Student: The target is dTDP-4-dehydrorhamnose 3,5-epimerase, a bacterial enzyme, and the binder is a small three-helix protein.
Target sequence: MRNDQVLITKLKVIQVEGGDVKHAFKSSEDSFKGFGEAYFSSIKAGHIKGWKRHTKMTCNLIVPIGTVKFVVGTEESGFKHFVIGEGNHCRISIPPDYWFAFKGVSDVDSLILNISDIEHSETESIKCDLDTFKYNWEN
Starting binder, our first template: QQPFWQAVGMTPEEAIEQNEIMIEALQGNIEHQKQRLQEAIEAKAAGEISPEEGDAKIAIIEENIEELKEVLEEAKQELLEAILAALQ

Folding the sequences together gives this model.
Amino acid sequence: MRNDQVLITKLKVIQVEGGDVKHAFKSSEDSFKGFGEAYFSSIKAGHIKGWKRHTKMTCNLIVPIGTVKFVVGTEESGFKHFVIGEGNHCRISIPPDYWFAFKGVSDVDSLILNISDIEHSETESIKCDLDTFKYNWEN
Amino acid sequence: QQPFWQAVGMTPEEAIEQNEIMIEALQGNIEHQKQRLQEAIEAKAAGEISPEEGDAKIAIIEENIEELKEVLEEAKQELLEAILAALQ
């Protein structure tokens, strides 16, 4: 089996006085392929961003605030939905060559942390319009 | 047509594990959204938000819960398919 798979990983939340500690990513985990960069982004409730495809980067995405639906796949594999956010804390790992897009699916704006194995580069990052793939974003 | 997990090269056992994680996560996400729904209903009834604001928030949360339930059903279907494949 290929070691480049879309994976969901359960993450620990530790309740402590004054606020919780939400785990994100440890270098000891099988999905860790090295560190390139980490950054926060946000998405407003109901908004959609994408499509994006990396040819070299693995994205490790966590949603500590709000809830985000990720749509991930290729024309060959089809697209699968993955939901991450408050209520059960998880990380999604998206290997190179998968297209993904995402939608805020909470009543509040969502915060997204990406921890990637390489630094961002325009030479490995490809974007296309949301209507490029026939995917229905409405229920 | 092959399921997503098979198309991406997962074993049935790996697909079972991944879909079980996703199902648990979706159930928790849905329960969180239900708590926010109840809070919005109570805030509207208490006059803490306007009726218009309350109605809009309730509608958004209900739409989000329905969307999460659709993803949950997809994950359950994929889990069933993976279980059946593992028994072959």
């Amino acid at each position: 089996m290929r070691n480049d798979q879309v994976l969901i990983t359960k993450l620990k939340v530790i309740q402590v006085e004054g606020g919780d500690v939400k785990h994100a990513f440890k270098s000891s985990e099988d999905s860790f392929k090295g560190f390139g960069e980490a950054y926060f982004s946000s998405i407003k409730a109901g908004h959609i961003k994408g499509w994006k495809r990396h040819t070299k980067m693995t994205c490790n995405l966590i949603v500590p605030i709000g809830t985000v639906k990720f749509v991930v796949g290729t024309e060959e594999s089809g697209f699968k939905h993955f939901v991450i956010g408050e209520g059960n804390h998880c990380r999604i790992s998206i290997p190179p060559d998968y297209w993904f897009a995402f939608k805020g699916v909470s009543d509040v704006d969502s915060l997204i942390l990406n921890i990637s194995d390489i630094e961002h580069s325009e030479t490995e990052s490809i974007k296309c319009d949301l209507d490029t793939f026939k995917y229905n974003w409405e229920n | 047509q092959q399921p997503f997990w098979q198309a991406v090269g997962m074993t049935p056992e790996e697909a079972i594990e991944q879909n079980e994680i996703m199902i648990e996560a979706l159930q928790g996400n849905i329960e969180h959204q239900k708590q926010r729904l109840q809070e919005a209903i109570e805030a509207k009834a208490a006059g803490e938000i306007s009726p218009e604001e309350g109605d809009a928030k309730i509608a958004i949360i209900e739409e989000n819960i329905e969307e999460l339930k659709e993803v949950l059903e997809e994950a359950k279907q994929e889990l069933l398919e993976a279980i059946l494949a593992a028994l072959q």

Tutor: Everything we say here about structure or binding comes from computation; none of it has been measured in a laboratory.

Student: In the first round I'm planning to introduce Q33→E, in the binder's helix 2. What happens to binding?

Tutor: Binding is predicted to decrease, by a large margin, so the template stays as it is. In the template, Q33's side chain hydrogen-bonds to the backbone of the target's V105. With E33 the model finds no placement it can trust, so there are no new contacts to compare. The two side chains are close in size, but glutamate brings a negative charge where glutamine is neutral, and that is probably what this spot tolerates poorly.

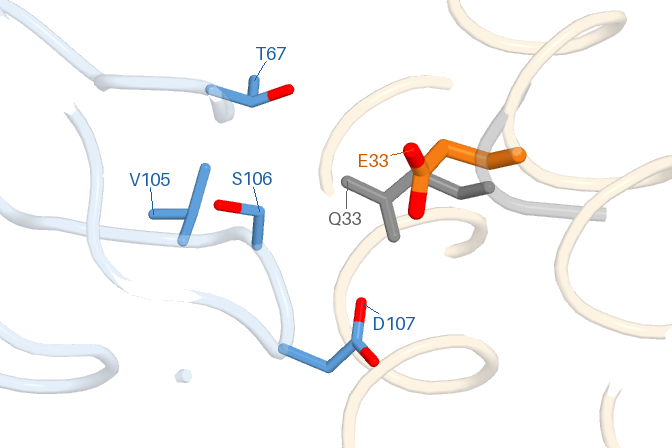
Q33→E in close-up, with the old side chain in gray, the new one in orange and the target's T67, V105, S106 and D107 in blue. Only one of the repeated predictions is pictured each time, with dashes for its possible hydrogen bonds; the description keeps to bonds found in a majority of the models.

Student: Next comes Q18→R, also in helix 2. Can the Q18→R variant out-bind the template?

Tutor: No, it is predicted to fall far short, and the template is unchanged. Q18 lies against the target's L7, and its side chain hydrogen-bonds to the backbone of I8. For R18 the model again gives no dependable pose, so we can't say which contacts survive. Arginine is longer and positively charged, and a likely reading is that it doesn't fit where a neutral, mid-sized side chain did.

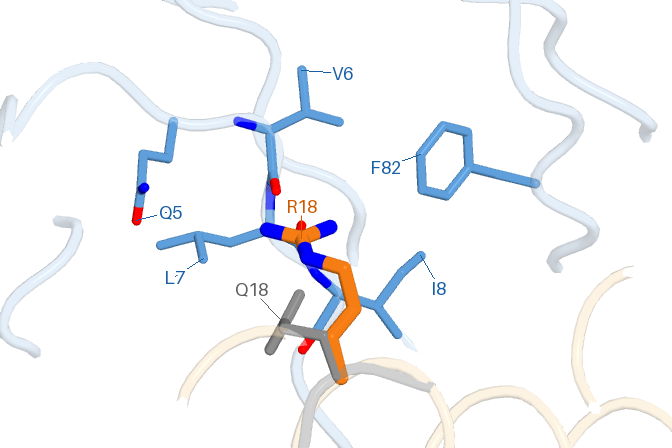
Q18→R laid onto the earlier design's pose, with the target's Q5, V6, L7, I8 and F82.

Student: The following round tries L26→W, further along helix 2. Does the binder attach to the target better than before?

Tutor: No, it is predicted to attach much less well, and we keep the template. L26 makes a greasy contact with the target's V83. Tryptophan is greasy too, so loss of hydrophobic character is an unlikely culprit. It is much bulkier, though, and the space near V83 may not accommodate it. That stays a guess, because the model doesn't settle on a reliable pose for W26.

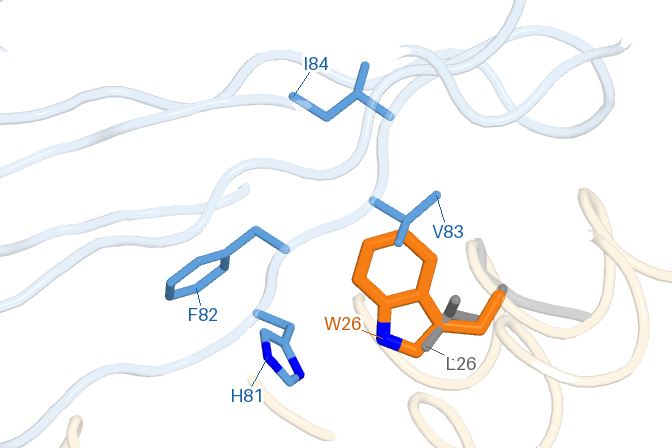
L26→W laid onto the earlier design's pose, near the target's H81, F82, V83 and I84.

Student: Now a change in helix 3, E67→A. Is binding lost?

Tutor: Yes, predicted binding declines sharply, and the template stands. E67 forms salt bridges with two target lysines, K69 and K103, and also lies against K103. A67 has no charge to offer them and only grazes the target's N139. Other contacts shift as well: N19 loses its hydrogen bond to K80, I21 its contact with K10, and Q33 its bond to the V105 backbone, while E14 gains a salt bridge with the target's R2. Losing a negative charge that faces two positive ones is the simplest explanation.

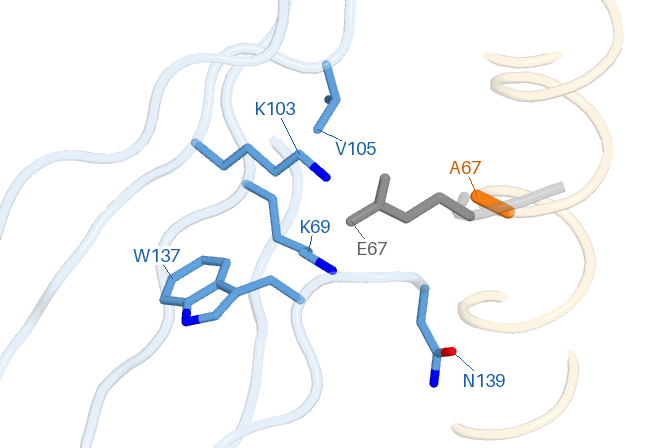
E67→A in close-up, with the target's K69, K103, V105, W137 and N139.

Student: This round's change is a small one, I21→V in helix 2. What happens to binding?

Tutor: It is predicted to decrease, and again by a lot, so the template remains. I21 touches the target's I8 and K10. V21 still reaches K10 but no longer I8, while the binder's E24 picks up a contact with K10. Valine is slightly shorter than isoleucine, which could account for the lost contact with I8. The contacts alone don't explain why so small a trim costs so much.

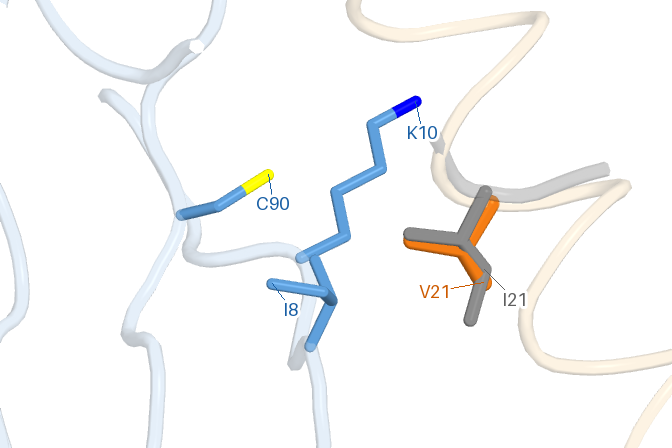
I21→V in close-up, with the target's I8, K10 and C90.

Student: Back in helix 3, the next change is A75→H. Can this variant out-bind the template?

Tutor: Yes, it is predicted to, by a clear step, and A75→H becomes part of the template. A75 has no steady contact with the target. H75 lies against the target's F82, and its side chain hydrogen-bonds to the backbone of H81. Histidine is larger, aromatic and polar, so it can plausibly do both jobs where alanine does neither. Nearby, Q18 gains a contact with I8 and N29 one with T67, while I21 loses K10.

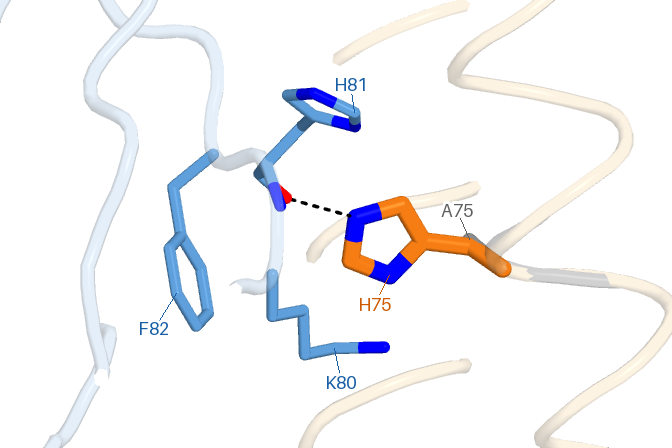
A75→H in close-up, with the target's K80, H81 and F82.

Student: With H75 in place, I'd like to try V71→I in helix 3. Does the binder attach better than before?

Tutor: No, the prediction is about as before, and the template isn't altered. V71 sits against the target's H81 and V83. I71 keeps both and, being a little larger, also touches K69. Elsewhere M22 gains K80, but V8 loses a backbone hydrogen bond to Q5, and E14 and Q18 each lose a contact with M1. The gains and losses may roughly cancel.

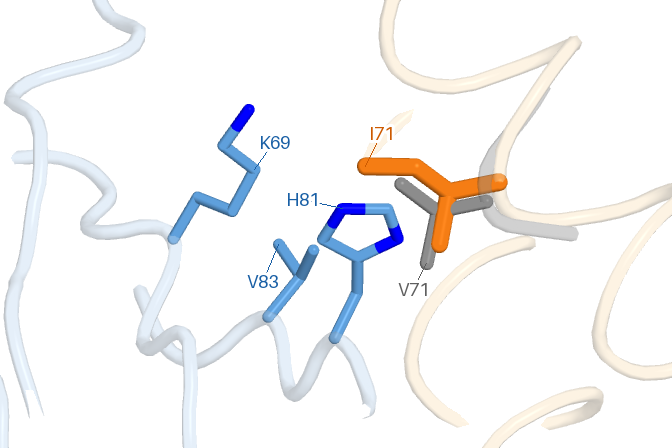
V71→I in close-up, with the target's K69, H81 and V83.

Student: The next change is E24→D in helix 2. Is binding lost?

Tutor: No, it is predicted to be preserved, at about the same level, so the template carries on without it. E24 forms a salt bridge with the target's K10. D24 has the same negative charge and keeps that bridge. It also gains hydrogen bonds to N88, one from its backbone and one from its side chain. A backbone bond to the target's Q5 passes from V8 to its neighbour G9. The retained charge probably matters most, and the extra bonds bring no predicted benefit.

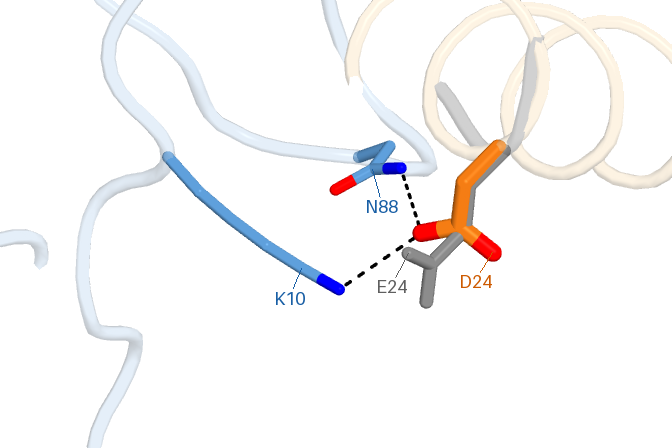
E24→D in close-up, with the target's K10 and N88.

Student: Now N29→I, in the middle of helix 2. What happens to binding?

Tutor: Binding is predicted to increase, again by a clear step, and N29→I joins A75→H in the template. N29 hydrogen-bonds to the target's T67 and N88 and to the backbone of E86, and lies against T67 and N88. I29 gives up all of that and rests on V83, I84 and G85 instead. The likely reason is that a greasy side chain suits this largely nonpolar patch better than a polar one, even at the price of several hydrogen bonds. E67 also gains contacts with K69 and K103.

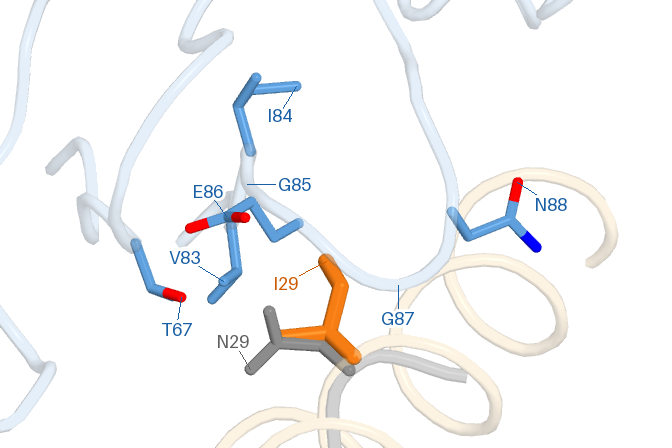
N29→I in close-up, with the target's T67, V83, I84, G85, E86, G87 and N88.

Student: Staying at that position, the next round makes I29→M. Can the variant out-bind the template?

Tutor: No, the prediction is a tie, so I29 stays. M29 keeps the contacts with the target's V83, I84 and G85 and adds one with G87. Both side chains are greasy and of similar bulk, which fits the even result.

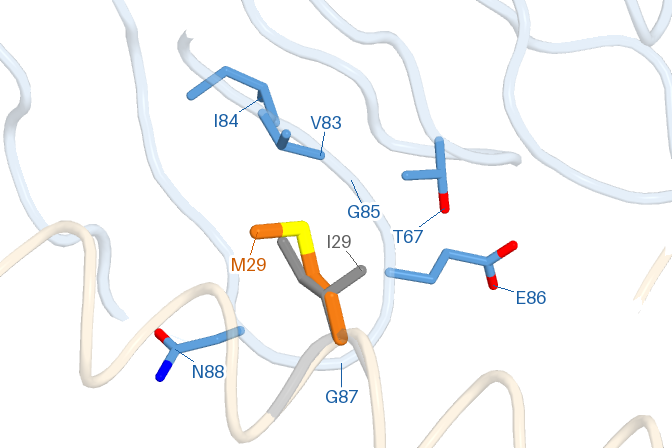
I29→M in close-up, with the target's T67, V83, I84, G85, E86, G87 and N88.

Student: Over to helix 1 for F4→I. Does the binder attach better than before?

Tutor: No, it is predicted to attach about as well as before, and the template keeps F4. F4 lies against the target's S77, G78 and K80. I4 holds all three and adds F79, though H75 loses a contact with K80. An aromatic ring doesn't seem essential here, since a smaller greasy side chain covers the same ground.

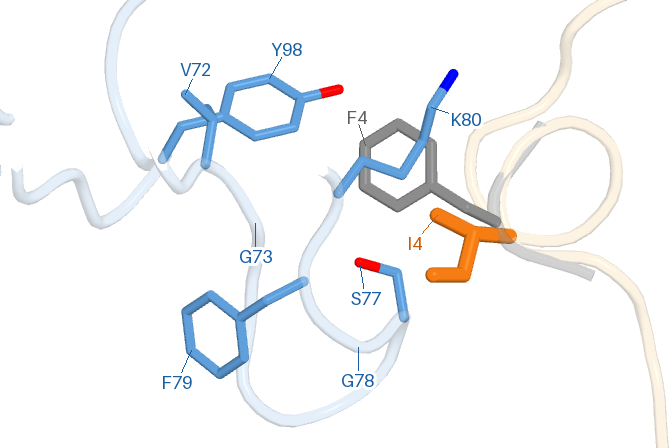
F4→I in close-up, with the target's V72, G73, S77, G78, F79, K80 and Y98.

Student: The next change is I61→V in helix 3. Is binding lost?

Tutor: No, the model expects it to hold at about the same level, and the template stays put. I61 touches the target's D107, and so does V61. The slightly smaller side chain still makes the one contact this position had.

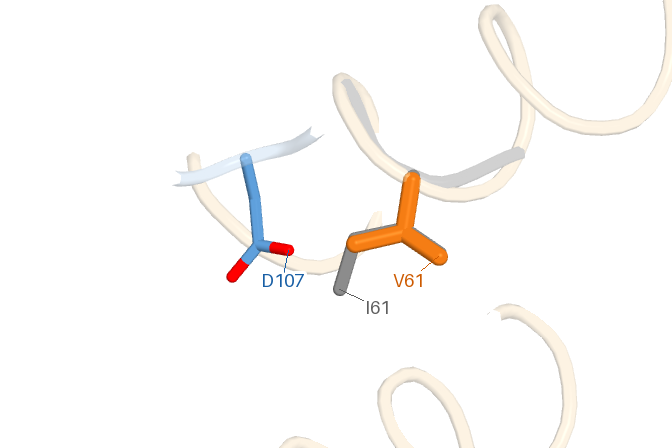
I61→V in close-up, with the target's D107.

Student: Close by in helix 3, this round brings in N64→F. What happens to binding?

Tutor: Binding is predicted to decrease by a large margin, and the template keeps N64. N64 lies against the target's V105. F64 touches V105 plus T67 and S106, so it gains contacts of its own. Its neighbours pay for it: R36 no longer lies against D107, K57 loses its salt bridge with D107, and E67 stops touching K103. I21 does gain K10. A large ring where a small polar side chain sat may well push those neighbours out of place.

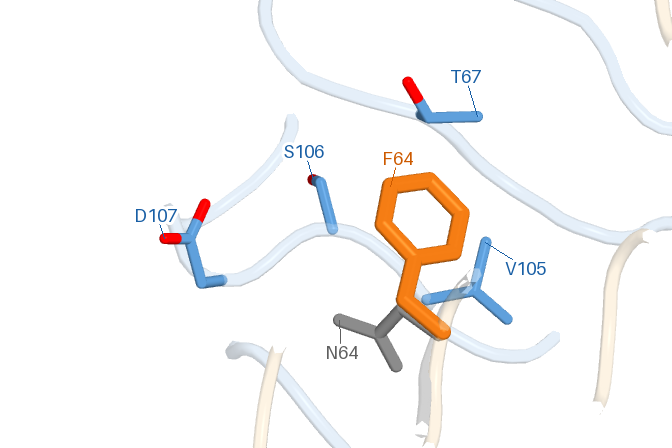
N64→F in close-up, with the target's T67, V105, S106 and D107.

Student: Towards the end of helix 3, the next change is E78→D. Can this variant out-bind the template?

Tutor: No, it is predicted to come out level, and the template is kept. E78 forms a salt bridge with the target's K80, and D78 forms the same one. The negative charge is preserved, and the shorter side chain still reaches.

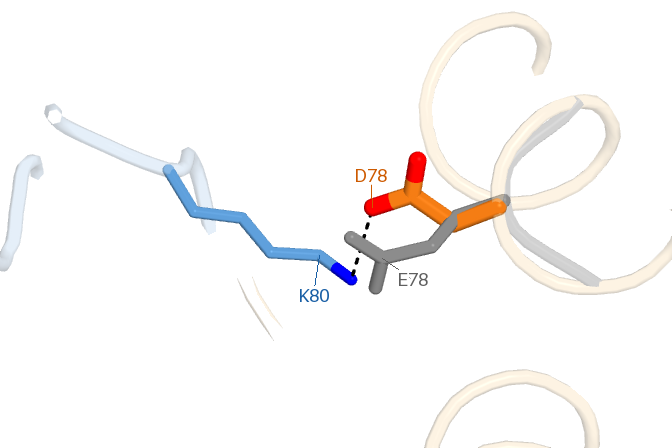
E78→D in close-up, with the target's K80.

Student: Returning to position 29, what about I29→G? Does the binder attach better than before?

Tutor: No, it is predicted to attach less well, a clear loss though not among the largest, and I29 stays in the template. I29's contacts with the target's V83, I84 and G85 all disappear. G29 has only a hydrogen bond between its own backbone and that of G87. The neighbours loosen too: I21 loses I8, and M22 loses F82 and V83. Glycine has no side chain to cover the greasy patch, which probably explains much of the drop.

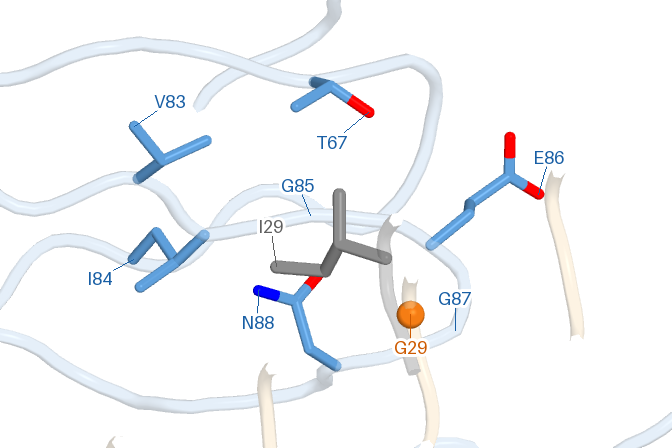
I29→G in close-up, with the target's T67, V83, I84, G85, E86, G87 and N88.

Student: Another round in helix 3, with E70→D. Is binding lost?

Tutor: No, it is predicted to be preserved, about level with the template, which doesn't change. E70 only brushes the target's N139, and D70 has no steady contact at all. With so little at stake, a shorter side chain of the same charge would be expected to matter little.

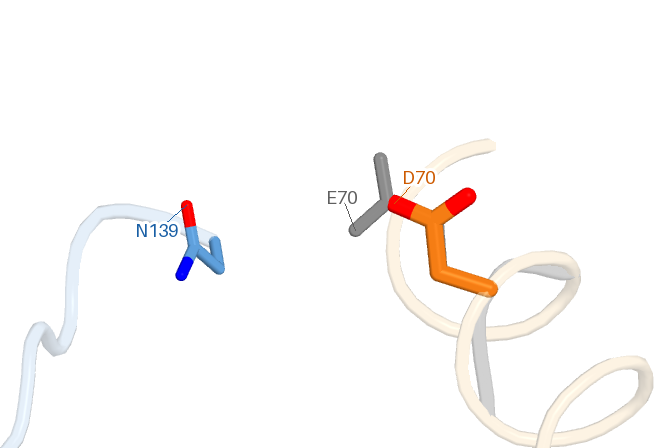
E70→D in close-up, with the target's N139.

Student: In helix 2 there is also H32→Y. What happens to binding?

Tutor: Binding is predicted to stay put, and the template keeps H32. H32 lies against the target's E86 and G87. Y32 keeps both contacts and adds a hydrogen bond to E86. Both side chains are aromatic and polar, so the swap is a mild one, and the added bond earns no predicted gain.

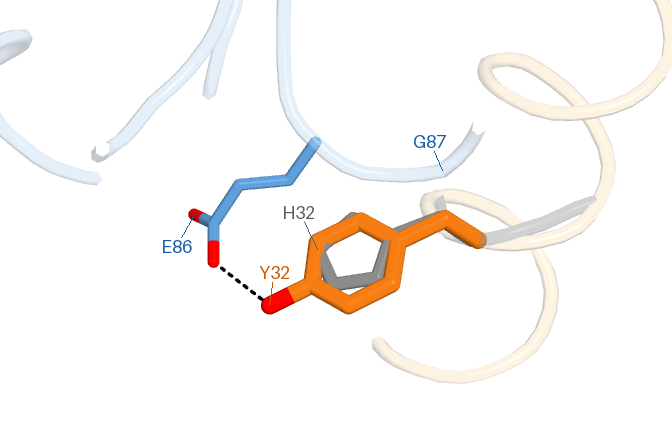
H32→Y in close-up, with the target's E86 and G87.

Student: The next change is R36→K, near the end of helix 2. Can the variant out-bind the template?

Tutor: No, a tie is predicted, and R36 remains. R36 lies against the target's D107 and forms a salt bridge with it. K36 is still positively charged, yet it shows no steady contact with the target. The contacts would suggest a loss and the prediction shows none, so this salt bridge may contribute little.

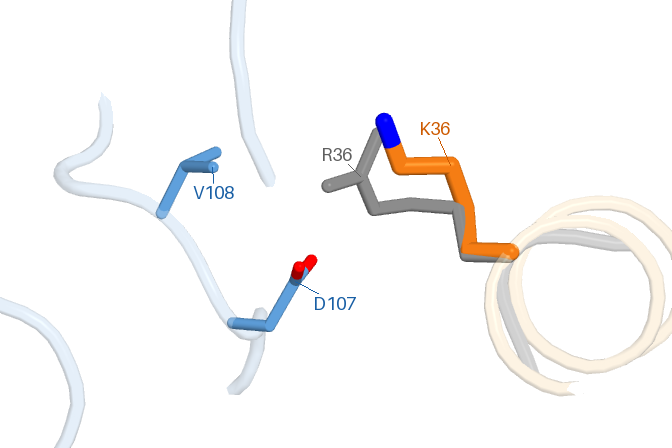
R36→K in close-up, with the target's D107 and V108.

Student: Position 61 comes up again, this time as I61→N. Does the binder attach better than before?

Tutor: No, about as before, according to the prediction, and the template keeps I61. N61 still touches the target's D107 and adds a hydrogen bond to it, and N64 gains one to the V105 backbone. Against that, K57 loses its salt bridge with D107, and E67 loses its contacts with K69 and K103. A polar side chain can plausibly partner D107, but here the gains and losses seem to balance.

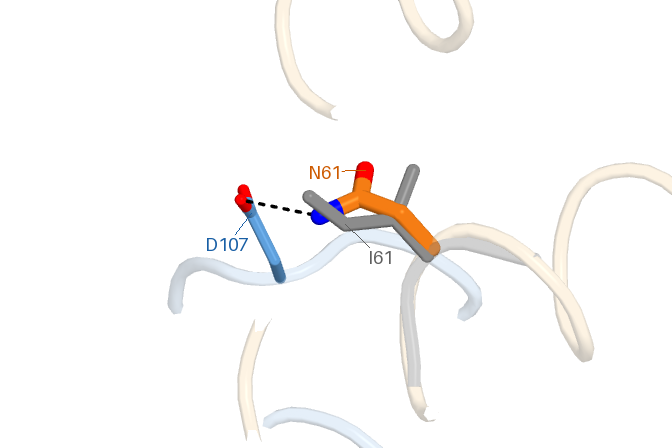
I61→N in close-up, with the target's D107.

Student: Which design comes out on top overall?

Tutor: The template carrying A75→H and N29→I. It is predicted to bind far better than the starting binder, and its modelled interface is a confident one.
Final binder: QQPFWQAVGMTPEEAIEQNEIMIEALQGIIEHQKQRLQEAIEAKAAGEISPEEGDAKIAIIEENIEELKEVLEEHKQELLEAILAALQ

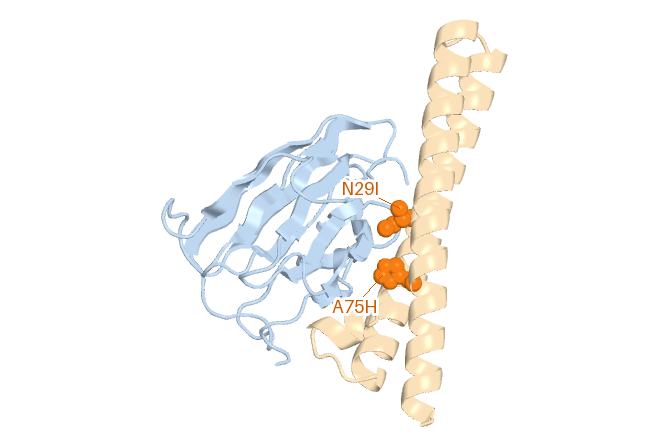
The whole final complex, with the target in pale blue, the binder in pale orange and the side chains that differ from the start as orange spheres.

Student: So what does this target want from a binder?

Tutor: The predictions favor a greasy centre with well-placed polar and charged partners around it. Facing the target's V83, I84 and G85, position 29 wants a greasy side chain of fair size: isoleucine and methionine come out level, while asparagine and glycine do worse. Position 26 should keep its leucine against V83, since tryptophan, the only alternative tried, looks too big. Position 21 favors isoleucine over even valine, for reasons that are only partly clear.

Student: And the polar positions?

Tutor: At 67, keep the negative charge that faces K69 and K103. At 18 and 33, keep the neutral glutamines that bond to the backbones of I8 and V105, and avoid arginine at the first and glutamate at the second. At 64, keep asparagine and avoid a bulky ring. At 75, histidine is favored over alanine, as it reaches both F82 and the backbone of H81.

Student: Where is there freedom?

Tutor: Positions 24 and 78 accept either acid opposite K10 and K80. Position 4 takes phenylalanine or isoleucine, 71 valine or isoleucine, and 32 histidine or tyrosine. Around D107, positions 36 and 61 tolerate every change tried, and so does 70 at the edge, so effort there is unlikely to pay. One caution applies throughout: more contacts don't guarantee a better prediction. F64 gains some and does far worse, while I29 gives up several hydrogen bonds and does better.